The target is bacterial ribonuclease H.

Target sequence: MPDLFAYTDGACSGNPGPGGWGCLLVARNGDAVVKEKELKGGLAKTTNNQMELMAAISALESLSGRSTITIVTDSSYVKDGITSWIHGWKKRGWKTAAKKPVKNEDLWKRLDAATQAHDVRWEWVKGHAGHPENERADELARAGMAPFKP

Starting minibinder sequence: DDDDDEDDESDGGVRRRNRRLIRRLAEAWLALLWDGDTSAFDEFDRVYPKFLKHYRRYGKNGKLRKELNKANRDAQEMRAAVNYIRRKVAQ

All structures and binding effects described here are predicted by computation, and none has been measured in a laboratory.

The first trial, W29L in helix 1 of the binder, comes out behind the starting design in the prediction. Tryptophan lies against target M1, P2 and L4, whereas leucine reaches only M1. Binder D74 also loses its hold on M1, although binder L30 and M78 gain contact with P2. The smaller side chain probably covers the target's N-terminus less well.

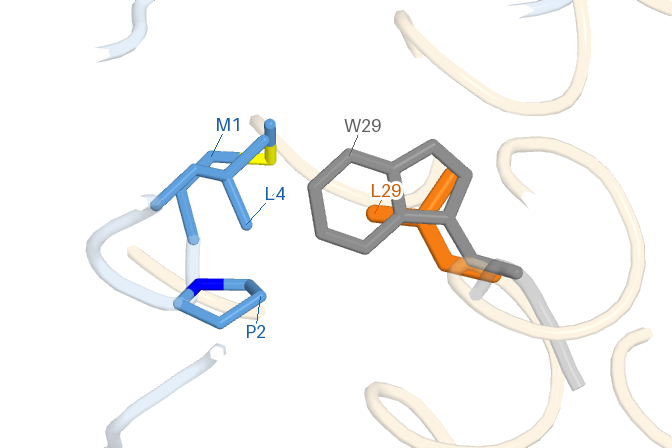
W29L with target M1, P2 and L4, showing the old side chain in gray, the new one in orange and target residues in blue. In every panel, a dashed line is a polar contact in that particular model; a bond that most other predictions lack is treated as absent in the text.

W29Y leaves predicted affinity essentially unchanged, so W29 stays. Tyrosine retains target M1 and P2 but loses L4, while binder L30 gains contact with P2 and binder K88 hydrogen-bonds to the backbone of target S64. An aromatic ring appears to replace tryptophan more adequately than leucine does.

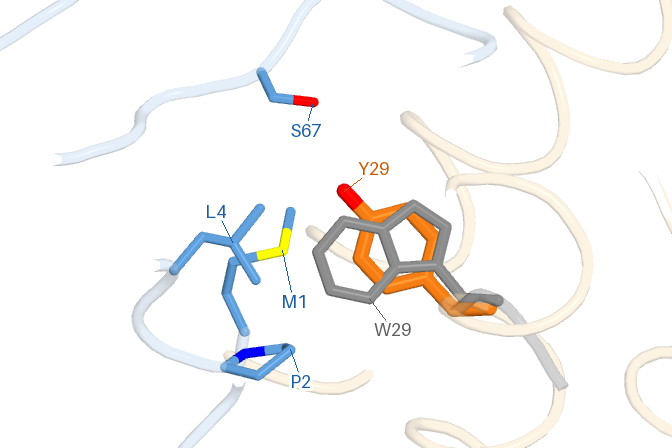
W29Y with target M1, P2, L4 and S67.

Y84D, in helix 3, gives a far better predicted binder and becomes the best design so far. Tyrosine rests against target G65, while aspartate makes no persistent target contact in this model, so the contacts do not explain the gain. A negative charge may suit the neighborhood of target R66.

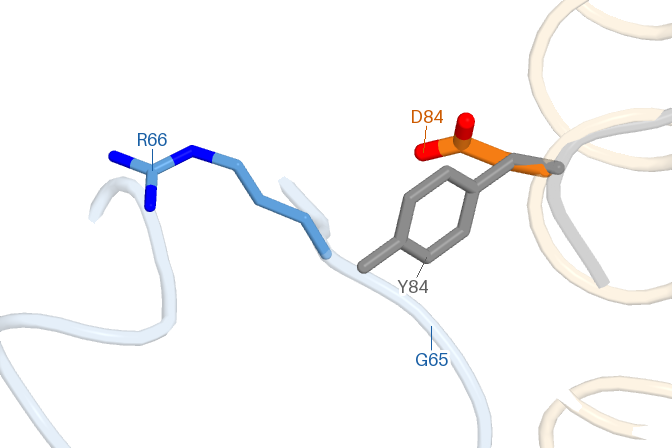
Y84D with target G65 and R66.

Added to the Y84D design, E77R in helix 3 comes out level in the prediction and is not kept. Both side chains lie against target M1, which suggests that this contact depends little on charge. Elsewhere, binder R23 loses its hydrogen bond to the backbone of target V33.

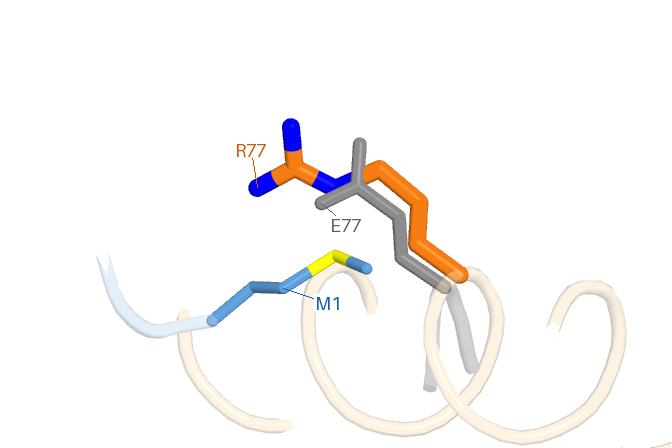
E77R with target M1.

K88Y, also in helix 3, is expected to reduce affinity sharply. Lysine grazes target S64, G65 and R66, and tyrosine grazes only S64. Such light contacts do not account for so large an effect, though a rigid ring may fit poorly beside this loop.

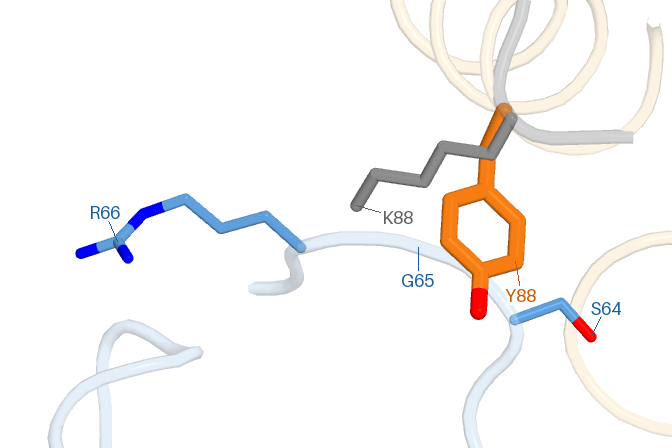
K88Y with target S64, G65 and R66.

The helix 1 mutation E27D makes no appreciable difference to predicted binding and is set aside. Either acid only brushes target V34. The bond from binder R23 to target V33 and the contact of binder L30 with target V34 disappear at no evident cost.

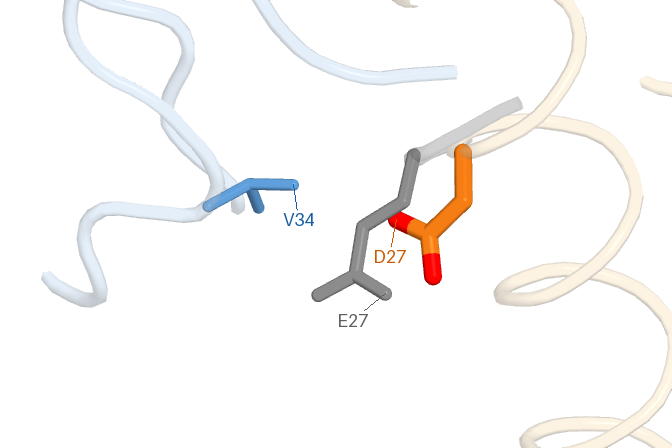
E27D with target V34.

With L33Q in helix 1, the design is a poorer predicted binder. Leucine sits against target L63 and G65, and its backbone hydrogen-bonds to target S64. Glutamine preserves the L63 and S64 interactions, trades the G65 packing for a hydrogen bond to that residue's backbone, and bonds to target S67. Binder K88 also gains a bond to the S64 backbone. The new bonds probably fail to repay the cost of removing a polar amide from water.

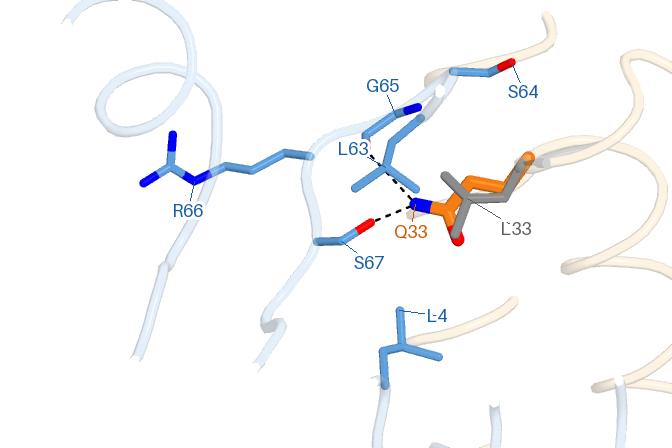
L33Q with target L4, L63, S64, G65, R66 and S67.

W34F, in helix 1, is expected to enhance affinity and joins Y84D in the best design so far. Tryptophan lies across the target strand residues L25, V26, A27, K35, E36 and K37. Phenylalanine gives up E36 but reaches target L4 and L63, and its backbone still hydrogen-bonds to K37. The smaller, wholly nonpolar ring seems to settle better among the leucines. The gain comes despite loss of the bond between binder R23 and target V33.

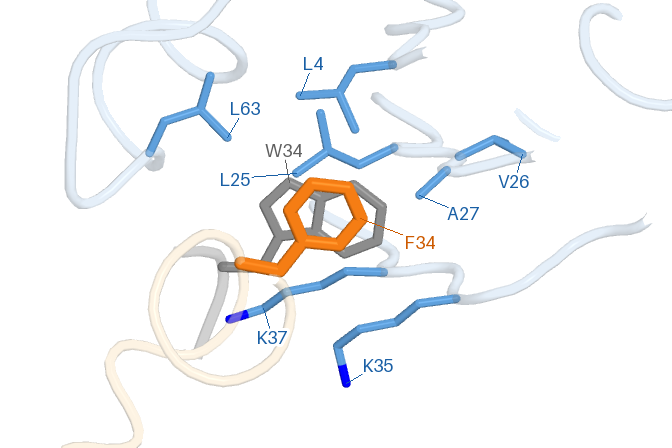
W34F with target L4, L25, V26, A27, K35, K37 and L63.

L32H, in helix 1, falls far behind this double mutant in the prediction. Histidine keeps the backbone hydrogen bond to target S64 and adds one through its side chain, while binder I85 shifts from target S64 to G65. Leucine may help seat the binder's helices against this loop, a role that an added hydrogen bond would not replace.

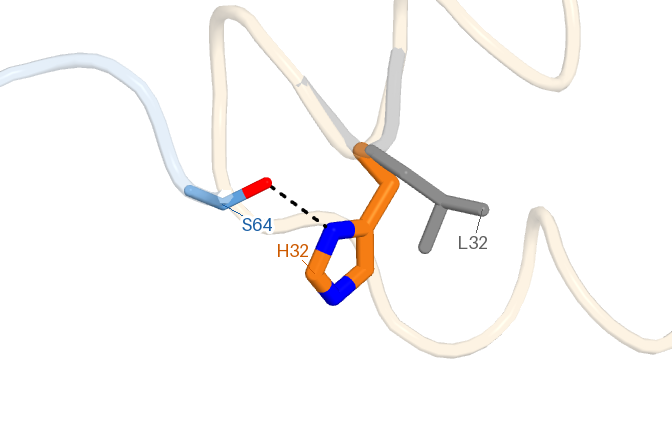
L32H with target S64.

D35A, in helix 1, yields a poorer predicted binder. Aspartate forms salt bridges with target K35 and K37, whereas alanine only skims K37. The loss of charge pairing beside the hydrophobic patch is the likely cause.

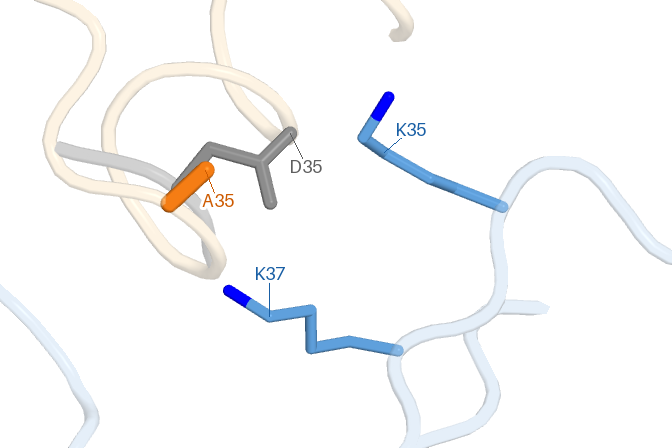
D35A with target K35 and K37.

Predicted affinity holds steady with A26S in helix 1, and the mutation is not carried forward. Alanine and serine both sit against target P2, so the added hydroxyl appears to be tolerated without offering any benefit.

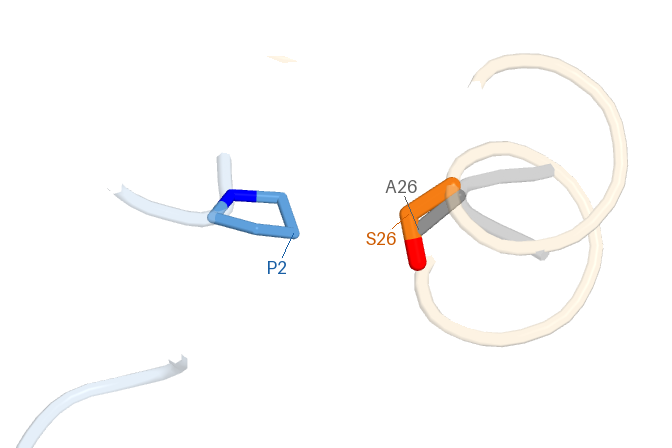
A26S with target P2.

L32R is expected to reduce affinity greatly. Leucine's backbone hydrogen-bonds to target S64, but the arginine variant cannot be placed reliably on the target, so its contacts are unknown. Together with L32H, the result suggests that this position needs a nonpolar side chain.

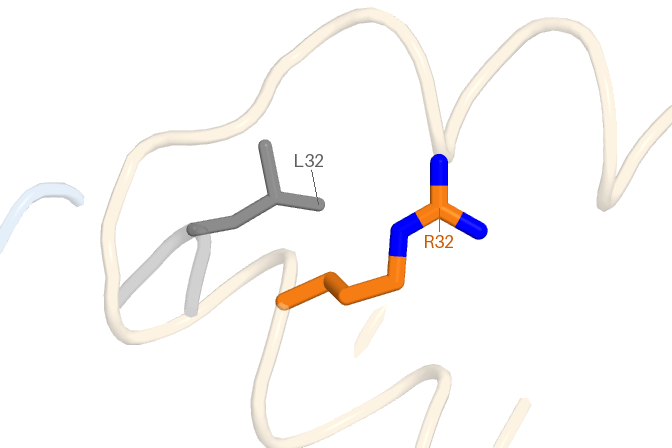
L32R laid onto the earlier design's pose, with no target residue near enough to be drawn.

K70Q, in helix 3, is on a par with the best design so far in the prediction and is not adopted. Lysine has only a glancing contact with target M1, and glutamine has no lasting one, consistent with a peripheral position.

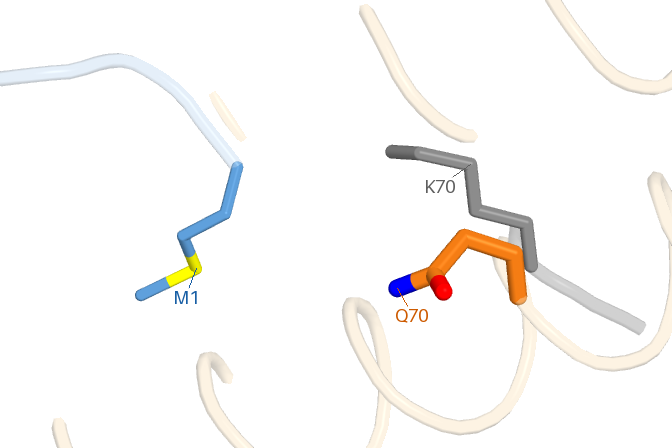
K70Q with target M1.

L33F produces a much poorer predicted binder. Phenylalanine retains leucine's contacts with target L63 and G65 and the backbone bonds to S64, and it also reaches target L4, R66 and S67. Binder D74, however, no longer lies against target M1. The ring may be too bulky for this site, touching more of the target while disturbing the fit elsewhere.

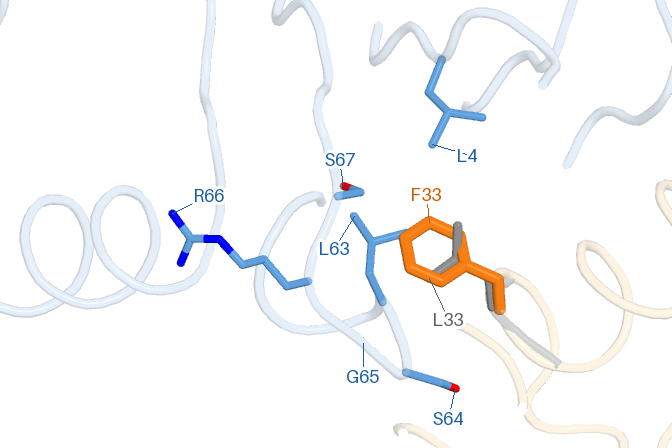
L33F with target L4, L63, S64, G65, R66 and S67.

E27V has little effect on expected affinity, and E27 is retained. Valine, like glutamate and aspartate, makes only marginal contact with target V34, so neither charge nor shape seems to matter much here.

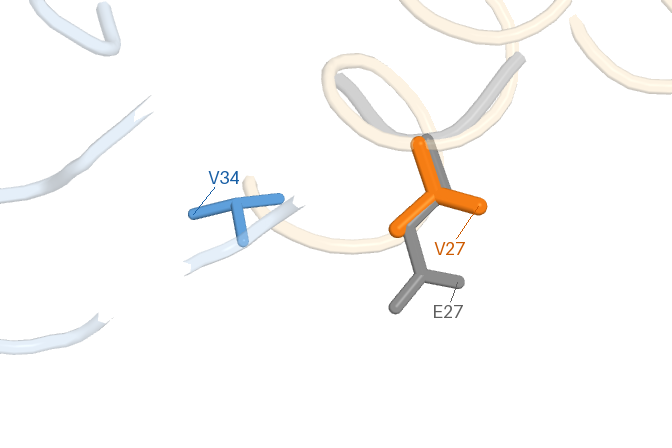
E27V with target V34.

I85S, in helix 3, comes out behind in the prediction. Isoleucine rests against target S64, and serine replaces that packing with a hydrogen bond to the S64 backbone. Binder L33 and F34 gain contact with target S67 and E36, respectively, while binder L30 loses target V34. The lost nonpolar bulk probably outweighs the new bond.

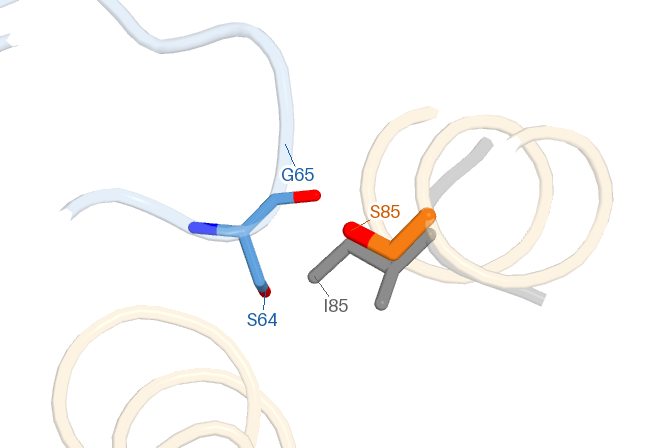
I85S with target S64 and G65.

I85Q is expected to reduce affinity as well. Glutamine keeps the contact with target S64, extends to G65 and hydrogen-bonds to both the backbone and side chain of S64, while binder L33 gains target S67. Since both a small and a larger polar residue fall behind, the hydrophobic character of isoleucine appears to matter more than size alone.

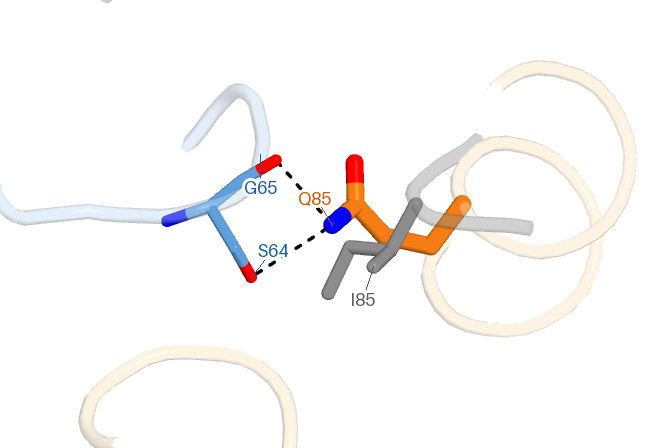
I85Q with target S64 and G65.

The best design overall carries Y84D and W34F and is a far better predicted binder than the starting design. Its interface is modelled with confidence, and in this model binder D84 hydrogen-bonds to the backbone of target R66, a contact that is not persistent when the mutation first appears.

Final sequence: DDDDDEDDESDGGVRRRNRRLIRRLAEAWLALLFDGDTSAFDEFDRVYPKFLKHYRRYGKNGKLRKELNKANRDAQEMRAAVNDIRRKVAQ

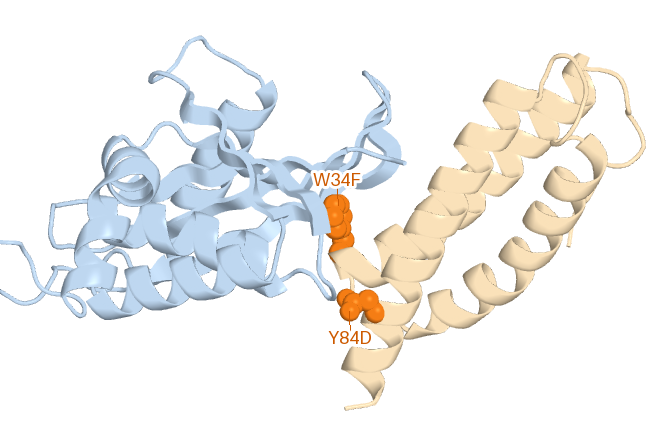
The final complex, with the target in pale blue, the binder in pale orange and the side chains changed by W34F and Y84D as orange spheres.

Against this target, the predictions favor a binder whose helix 1 presents closely fitted nonpolar side chains: an aromatic ring at position 29 for the target's N-terminus, leucine at 33 beside target L63 and G65, and phenylalanine at 34 on the strand surface, next to binder L30. The backbones of binder L32 and L33 hold target S64, and an acid at binder position 35 pairs with target K35 and K37. In helix 3, D74, E77 and M78 meet target M1, and the predictions prefer aspartate to tyrosine at 84, isoleucine to polar residues at 85, and lysine to tyrosine at 88.

Binder positions 26, 27, 70 and 77 tolerate the substitutions tried. The predictions disfavor shrinking position 29 to leucine, removing the charge at 35, enlarging 33 to phenylalanine, and placing polar or charged side chains at 32, 33 or 85. Around target S64, they favor well-sized hydrophobic residues even when the alternatives make more hydrogen bonds.